# Substitutions in a nanobody against an aminoglycoside phosphotransferase domain-containing protein

The target was an aminoglycoside phosphotransferase domain-containing protein from Aspergillaceae.

Target sequence: MEPMISPVSDPHSRDLEGDFPLDGRNLDSVTDEALAGFLESAPVLHKLGATKVVRLSRHLVMKGGGSVLPCEAETLNFVASKTGIRAPRVHRAFQVEDETQYFGTKGYIVMDFIAG

Starting nanobody, numbered sequentially along the chain: QVQLVESGGGLVQAGGSLRLSCAASGRTSSIKTMGWFRQAPGKEREFVAAINLENGSTYYADSVKGRFTISRDNAKNTVYLQMNSLKPEDTAVYYCAAAARRGSPSSVKIVDLYWGQGTQVTVSS

Here is the predicted structure of the unmutated complex.
């Protein structure tokens, strides 16, 4: 008999848990530079033009792109704090230089992953 | 630390003109791009125009091309937005923005965005 996988553990769920770049890491210990790199390597949930949403962990996603600005992060946090609607909380926002963008920057917002 | 101060907003009739100014102060040598965004009530902040301070290249949102001109005076660290042929849909709070490098040794060049407090532009029909 195979000594392998427990049937209680969803094999797909376990693979997802083991594949995220922030597995075993606290977000506070991760630099903005490292987060920018994960936009290129983390599992992609959604892509629309130059904007991507990637999974950082079971609980976190990151949105990145040239049209991503700090005011989007402020709006999300307002909704989370003022309504009874469950909305993602923003944990980090930052910008990098990107000469291909109209303002010369690419923005990054780390927020809750909300399943469903 | 970078501070941005806008001026020149106000009320103007459709077809009229306004000139916005943005003066930067503080650690201005780190600024690589300056420009303008705007935000109308109930809308997200949107890009209007930018100028690359290193090479002078300019960029415009499609909605303002041919009507708005961004320019600079590097001696004063001031950028201007000349707004001509104004329309009611140009009504918004206009924000000056600057992207300034942190000077990281990394190949990933983190920038900080700085914003002015905004200046209201209202275009009456």
């Amino acid at each position: 008999m195979e000594p392998m996988i427990s049937p209680v553990s969803d094999p797909h769920s376990r693979d997802l848990e083991g594949d995220f770049p922030l597995d075993g890491r606290n977000l506070d210990s991760v630099t903005d530079e490292a987060l920018a790199g994960f936009l290129e390597s983390a599992p992609v949930l959604h892509k629309l033009g130059a904007t991507k949403v990637v999974r950082l962990s079971r609980h976190l996603v990151m949105k990145g792109g040239g049209s991503v600005l700090p005011c989007e992060a402020e709006t999300l946090n307002f909704v989370a704090s003022k309504t009874g609607i469950r909305a993602p909380r923003v944990h980090r926002a930052f910008q990098v230089e990107d000469e291909t963008q109209y303002f010369g920057t690419k923005g990054y917002i780390v927020m809750d992953f909300i399943a469903g | 630390q970078v501070q941005l101060v806008e001026s020149g907003g106000g009320l103007v009739q459709a077809g009229g003109s306004l000139r916005l100014s943005c003066a930067a102060s503080g650690r201005t040598s780190s600024i690589k791009t300056m420009g303008w965004f705007r935000q109308a009530p109930g809308k997200e902040r949107e890009f209007v125009a930018a100028i690359n301070l290193e090479n002078g290249s300019t960029y415009y949102a499609d909605s303002v091309k041919g009507r708005f001109t961004i320019s600079r005076d590097n001696a004063k660290n001031t950028v201007y937005l000349q707004m001509n042929s104004l329309k009611p849909e140009d009504t918004a709070v206009y924000y000056c923005a600057a992207a300034a490098r942190r000077g990281s040794p990394s190949s990933v060049k983190i920038v900080d965005l700085y914003w002015g407090q905004g200046t209201q532009v209202t275009v009456s029909s």

Every structure and effect described here was computed rather than measured.

## Candidate 1: Tyr59→Met, Arg102→Ser, Ser106→Thr

In the binder, CDR2 residue Tyr59 grazed target Tyr102, while in CDR3 Arg102 formed a salt bridge with target Asp32 and Ser106 brushed target Glu33. With these substitutions, the binder was predicted to bind about as tightly as the starting sequence, which remained the working design.

Met59 rested against target Tyr102, but Ser102 and Thr106 made no lasting contact. The Asp32 salt bridge seemed dispensable, unless another change offset its loss.

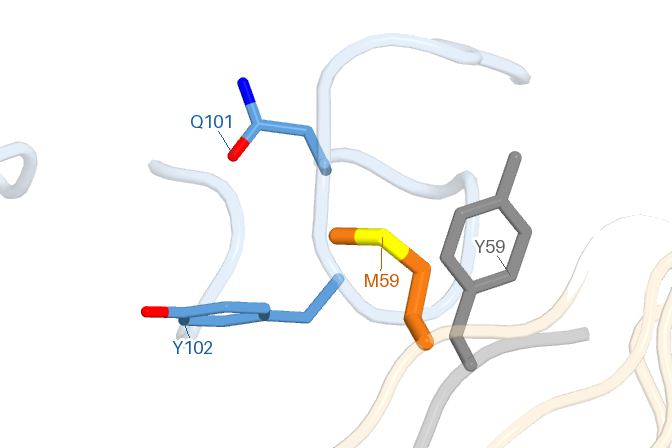
Tyr59→Met beside target Gln101 and Tyr102, with the old side chain gray, the new one orange and target residues blue. Each close-up shows one of several predicted models, with close polar atoms joined by dashes; the text counts only contacts that most of the models share.

## Candidate 2: Leu113→Asn

Leu113 in CDR3 lay against target Pro70, Gln95 and Phe103. Changing it to asparagine was predicted to destabilize the complex severely.

No reliable binding arrangement emerged. Asparagine is close to leucine in size but polar, so this largely hydrophobic spot probably needed a nonpolar side chain.

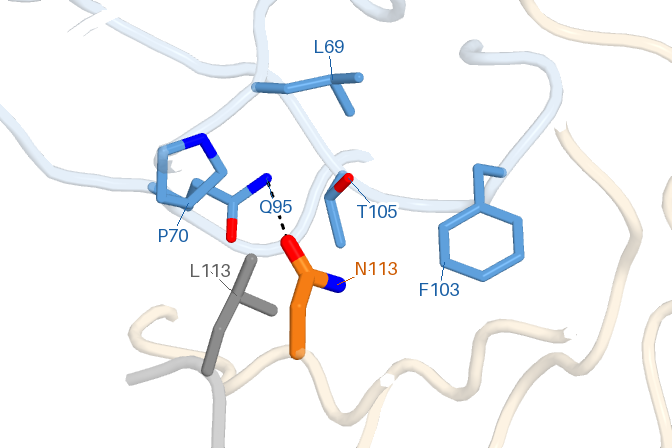
Leu113→Asn with target Leu69, Pro70, Gln95 and Phe103.

## Candidate 3: Arg101→Pro, Val108→Leu

In CDR3, Arg101 formed a salt bridge with target Glu97, and Val108 touched target Glu33 and Val96. With proline and leucine there, the modelled association seemed to hold, and the working design stayed unchanged.

Leu108 additionally reached target Asp32. The salt bridges from binder positions 101 and 102 both disappeared while packing shifted elsewhere, suggesting that neither was essential.

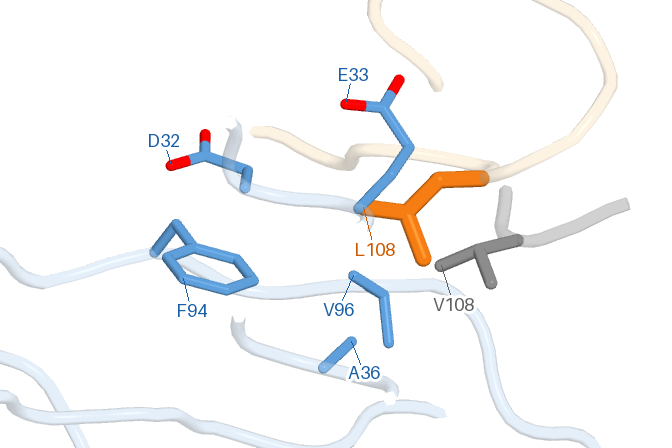
Val108→Leu with target Asp32, Glu33 and Val96.

## Candidate 4: Thr33→Leu, Ile110→Val, Leu113→Ser

Thr33 in CDR1 touched target Phe103. In CDR3, Ile110 met target Asp32, Glu33 and Phe94, and Leu113 met target Pro70, Gln95 and Phe103. The binder bearing all three substitutions was expected to stick far worse than the working design.

It could not be placed on the target with confidence. Another polar residue at 113 may have been enough to explain this, although the other two changes could have contributed.

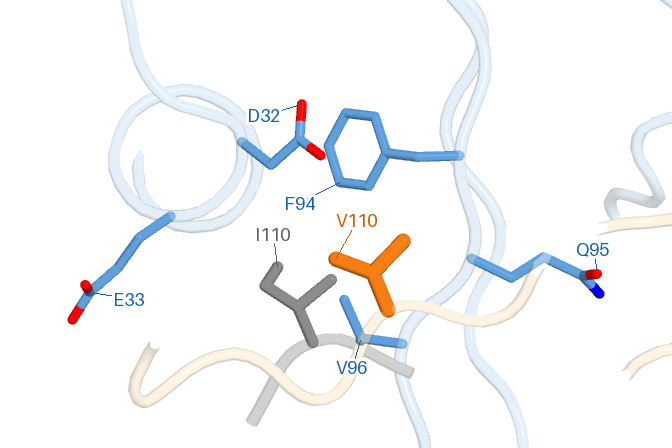
Ile110→Val with target Asp32, Glu33 and Phe94.

## Candidate 5: Tyr59→Val, Ala99→Trp, Arg102→Asn

Ala99 in CDR3 only skimmed target Phe103 and Thr105. Binder Tyr59 grazed target Tyr102, and binder Arg102 paired with target Asp32. In sum, the prediction was a major setback.

The complex was too uncertain to assign contacts. Tryptophan may have been too bulky for position 99, but it was not tested alone.

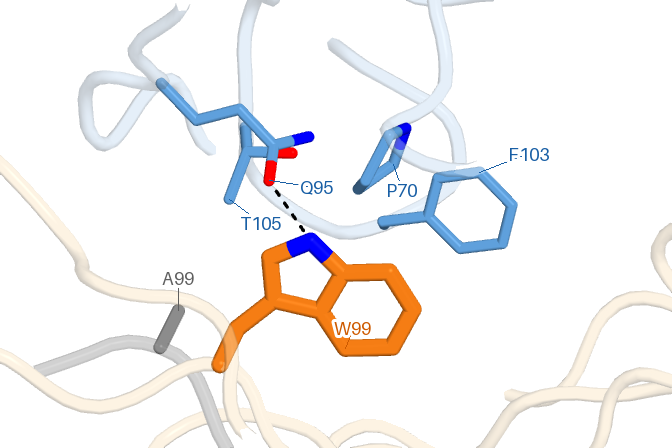
Ala99→Trp with target Pro70, Gln95, Phe103 and Thr105.

## Candidate 6: Tyr59→Leu, Ala99→Gln

Both original residues made only glancing contacts, Tyr59 with target Tyr102 and Ala99 with target Phe103 and Thr105. With leucine and glutamine, the binder was predicted to bind less tightly.

Leu59 leaned on target Tyr102, and Gln99 hydrogen-bonded to the backbone of target Gly104. Binder Arg102 lost its salt bridge, and Val111 lost contact with target Thr105. Possibly one hydrogen bond did not repay the cost of burying a polar amide.

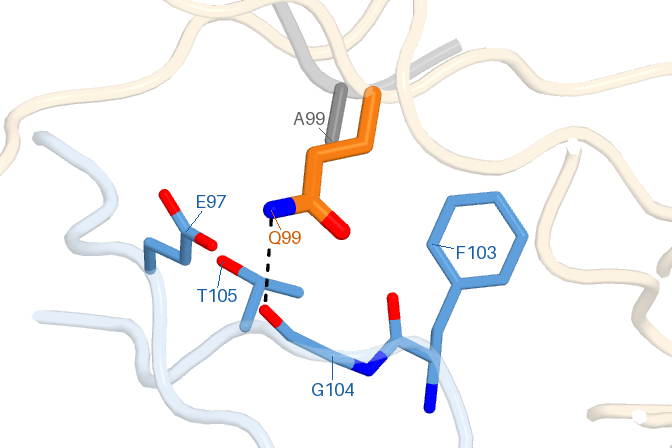
Ala99→Gln with target Phe103, Gly104 and Thr105.

## Candidate 7: Ala99→Val, Ser107→Pro

In CDR3, Ala99 scarcely reached target Phe103 and Thr105, and Ser107 had no consistent partner. This pair of substitutions was predicted to stabilize the complex, and both entered the working design.

Val99 packed against target Phe103 and Thr105, and Pro107 against target Glu33, although a few contacts went, including binder Arg102's salt bridge. Valine plausibly filled a small gap, while proline may have stiffened the loop. Their contributions could not be separated.

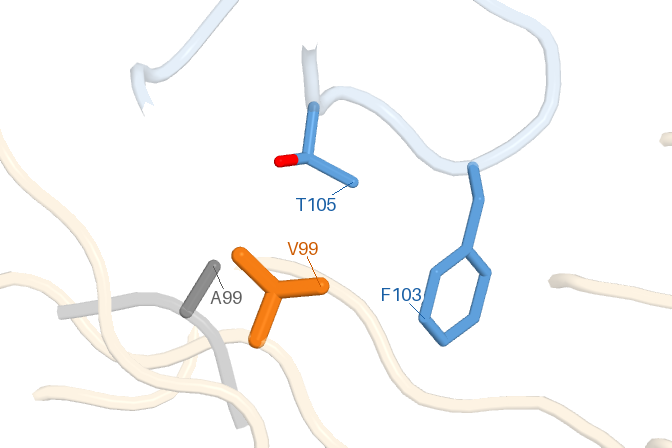
Ala99→Val with target Phe103 and Thr105.

## Candidate 8: Lys32→His, Arg101→Asn

Lys32 in CDR1 lay along target Glu97 and formed a salt bridge with target Glu99, while binder Arg101 paired with that same Glu97. With both replaced, the computed association seemed to deteriorate.

His32 touched target Glu97 and Gly104, Asn101 found no steady partner, and both salt bridges vanished. Losing Arg101 had been tolerated in candidate 3, so the likely cost was losing the lysine, or two positive charges together, beside this acidic patch.

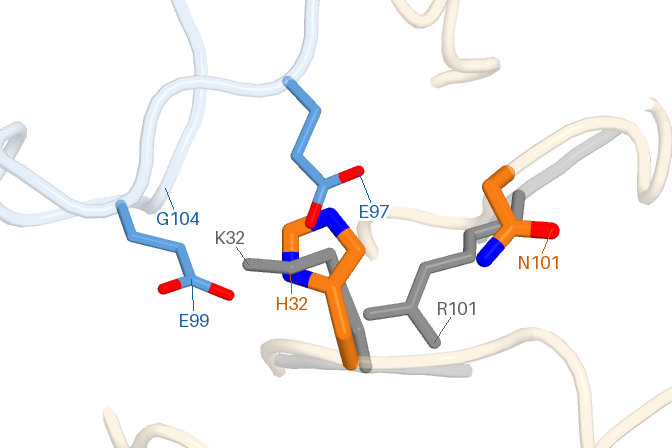
Lys32→His and Arg101→Asn with target Glu97, Glu99 and Gly104.

## Candidate 9: Leu113→Ile

At this stage, binder Leu113 contacted target Pro70 and Gln95. The binder bearing isoleucine was predicted to stick better than the working design and replaced it.

Ile113 kept both contacts and added target Phe103, while binder Val108 picked up target Asp32. Isoleucine matches leucine in size and is similarly hydrophobic, so its branching nearer the backbone probably fitted the site better.

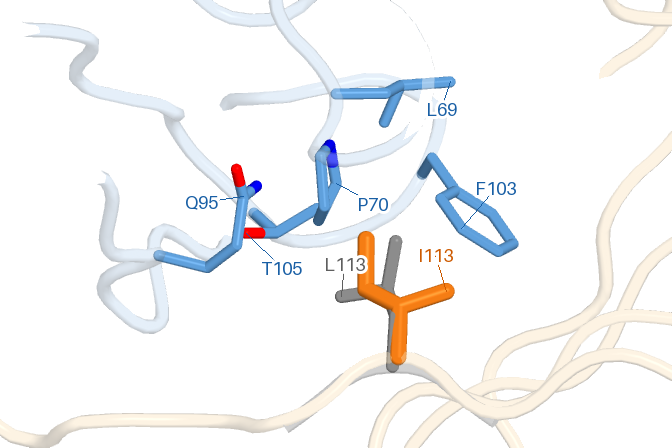
Leu113→Ile with target Pro70, Gln95 and Phe103.

## Candidate 10: Ala50→Val

Ala50 in CDR2 sat against target Phe103. The predicted verdict on valine was a large setback.

Val50 still touched Phe103, and only the contact between binder Val108 and target Asp32 was lost, which hardly explained the drop. The two extra methyl groups may have crowded the aromatic ring.

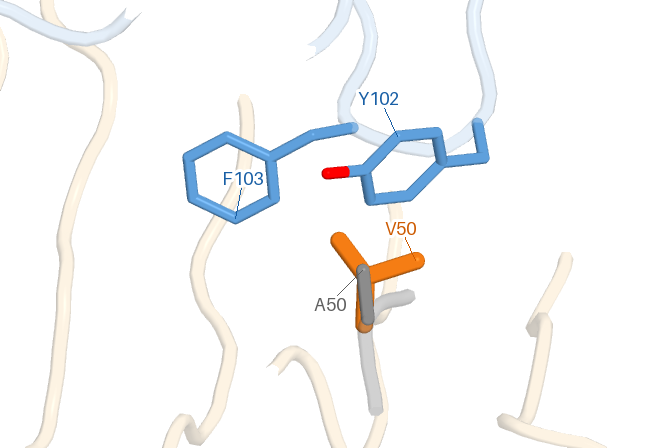
Ala50→Val with target Tyr102 and Phe103.

## Candidate 11: Ile113→Tyr

Binder Ile113 nestled among target Pro70, Gln95 and Phe103. With tyrosine, the modelled binder appeared to bind less tightly.

Tyr113 kept those partners, added target Leu69 and Thr105, and hydrogen-bonded to the latter. However, binder Trp115 lost target Leu69, and binder Val108 lost target Asp32. The larger ring may have gained its contacts by displacing its neighbors, so a longer contact list did not mean a better fit.

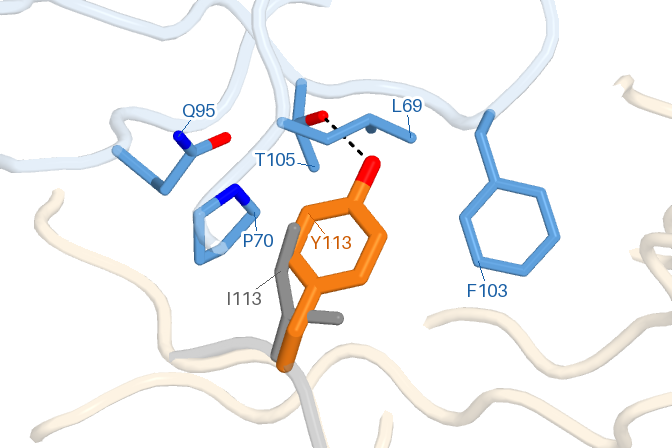
Ile113→Tyr with target Leu69, Pro70, Gln95, Phe103 and Thr105.

## Candidate 12: Val108→Ile

Binder Val108 touched target Asp32, Glu33 and Val96. Isoleucine left the predicted stability of the complex essentially unchanged and was not adopted here.

Ile108 kept Asp32 and Glu33 but not Val96, and binder Ile110 lost target Asp32. Together with the earlier leucine, this suggested that position 108 tolerated several aliphatic shapes.

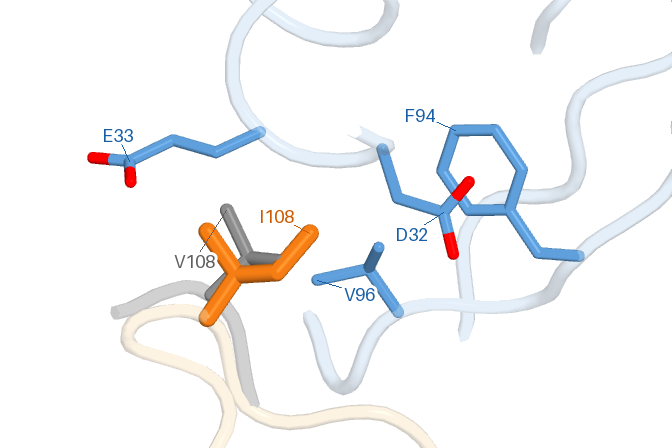
Val108→Ile with target Asp32, Glu33, Phe94 and Val96.

## Candidate 13: Gly35→Asp, Tyr59→Trp, Val111→Leu

Gly35 in CDR1 just reached target Phe103, and Tyr59 now rested on target Tyr102. Val111 in CDR3 lay along target Gln95, Val96 and Glu97, with a backbone hydrogen bond to Gln95. With these substitutions, the predicted association deteriorated sharply.

The binder shifted on the target. Leu111 preserved valine's contacts, Asp35 had no steady partner, and Trp59 met target Ser67, Leu69 and Phe103. In the framework, Phe37 lost target Leu69 and Phe103, and Phe47 lost target Tyr102. A charge near Phe103 or extra bulk at 59 could have disrupted this aromatic packing.

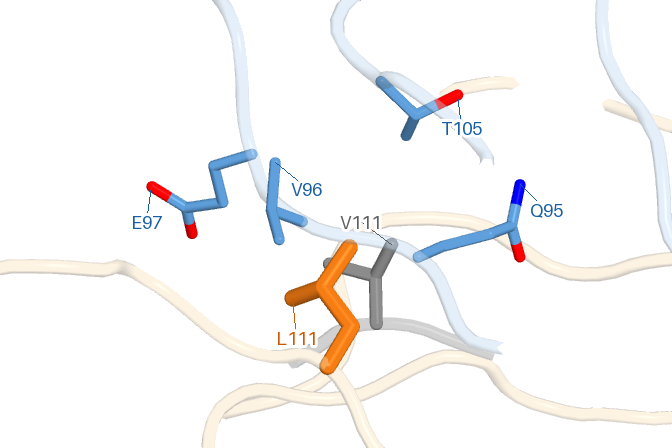
Val111→Leu with target Gln95, Val96 and Glu97.

## Candidate 14: Val108→Glu, Val111→Trp

Binder Val108 touched target Asp32, Glu33 and Val96, and Val111 ran beside the target strand from Gln95 to Glu97. The binder bearing both substitutions was expected to stick far worse than the working design.

No dependable bound structure emerged. Glutamate may have been repelled by the acidic target residues, or tryptophan may have obstructed the strand pairing.

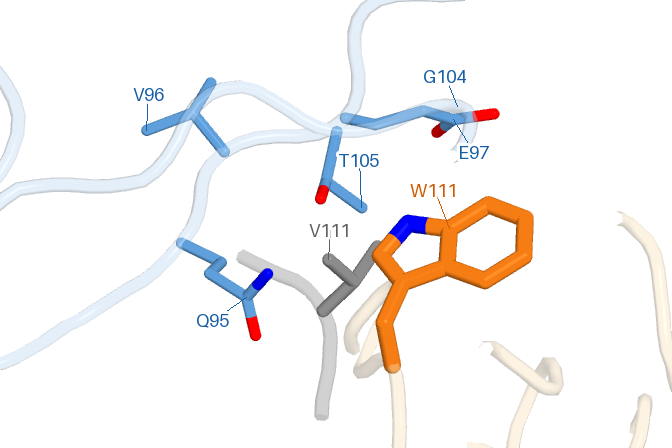
Val111→Trp with target Gln95, Val96, Glu97 and Thr105.

## Candidate 15: Lys109→Phe

Lys109 in CDR3 lay against target Glu97, and their backbones shared a hydrogen bond. Phenylalanine amounted to a predicted setback.

The backbone bond survived, but the packing against Glu97 did not, and binder Val108 and Ile110 both lost target Asp32. A flexible, positive side chain probably suited this acidic neighbor better than a rigid ring.

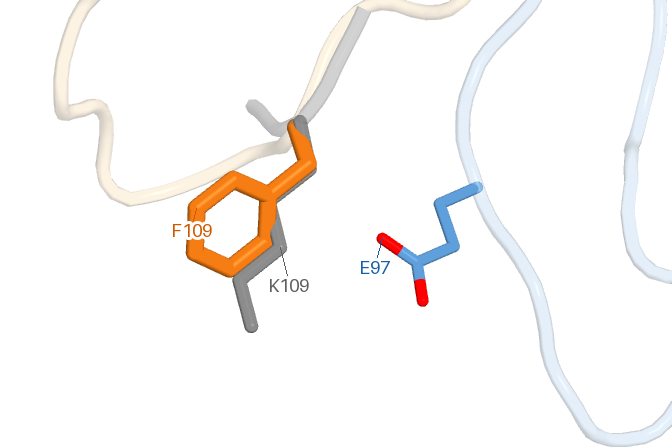
Lys109→Phe with target Glu97.

## Candidate 16: Tyr59→Ser, Val108→Ile, Ile110→Tyr

Binder Tyr59 rested on target Tyr102, Val108 on target Asp32, Glu33 and Val96, and Ile110 on target Asp32. With these substitutions, the binder was predicted to bind more tightly, and all three were carried forward.

Ser59 still touched target Tyr102 and hydrogen-bonded to its backbone. Tyr110 hydrogen-bonded to target Asp32, both Ile108 and Tyr110 reached target Phe94, and binder Phe47 regained target Phe103. Since Val108→Ile alone had been neutral, the gain probably involved Ser59, Tyr110 or the combination.

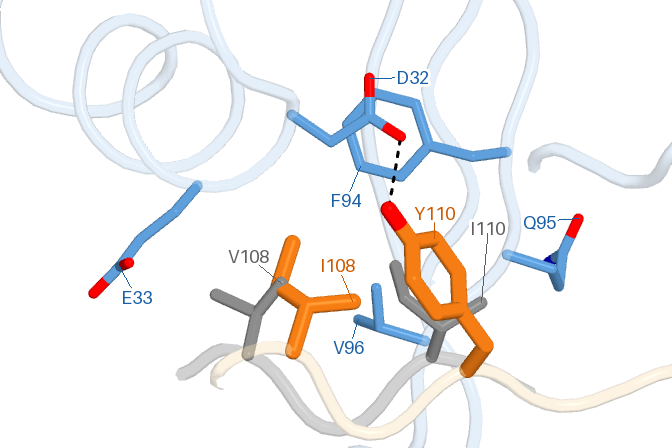
Val108→Ile and Ile110→Tyr with target Asp32, Glu33, Phe94 and Val96.

## The final design and what the target wanted

Candidate 16 was the best overall, predicted to bind far better than the start and with a confidently modelled interface. It carried Tyr59→Ser, Ala99→Val, Ser107→Pro, Val108→Ile, Ile110→Tyr and Leu113→Ile.

Final sequence: QVQLVESGGGLVQAGGSLRLSCAASGRTSSIKTMGWFRQAPGKEREFVAAINLENGSTSYADSVKGRFTISRDNAKNTVYLQMNSLKPEDTAVYYCAAVARRGSPSPIKYVDIYWGQGTQVTVSS

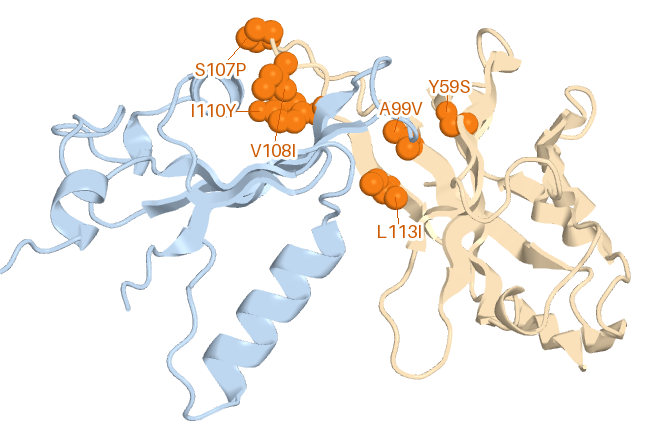
The whole final complex, with the target pale blue, the binder pale orange and side chains that differ from the start as orange spheres.

The predictions favored a snug, mostly nonpolar pocket around target Phe103, built from binder Thr33, Phe37, Phe47, Ala50, Ala97, Val99 and Ile113. Single substitutions supported keeping alanine at 50 and choosing isoleucine at 113, while valine at 99 was supported only together with Pro107.

They also favored CDR3 pairing with the target strand through the backbones of Lys109 and Val111, with positive side chains at binder positions 32 and 109, and perhaps 101, near target Glu97 and Glu99. The best combination placed an aliphatic residue at 108 and a hydrogen-bonding aromatic at 110 against target Asp32 and Phe94, plus a small hydrogen-bonding residue at 59 beside target Tyr102.

The predictions argued against extra bulk at binder position 50, a small polar residue or large ring at 113, and phenylalanine at 109. Acidic residues at 35 or 108, tryptophan or glutamine at 99, and larger side chains at 111 were also disfavored, though only ever in combination with other substitutions.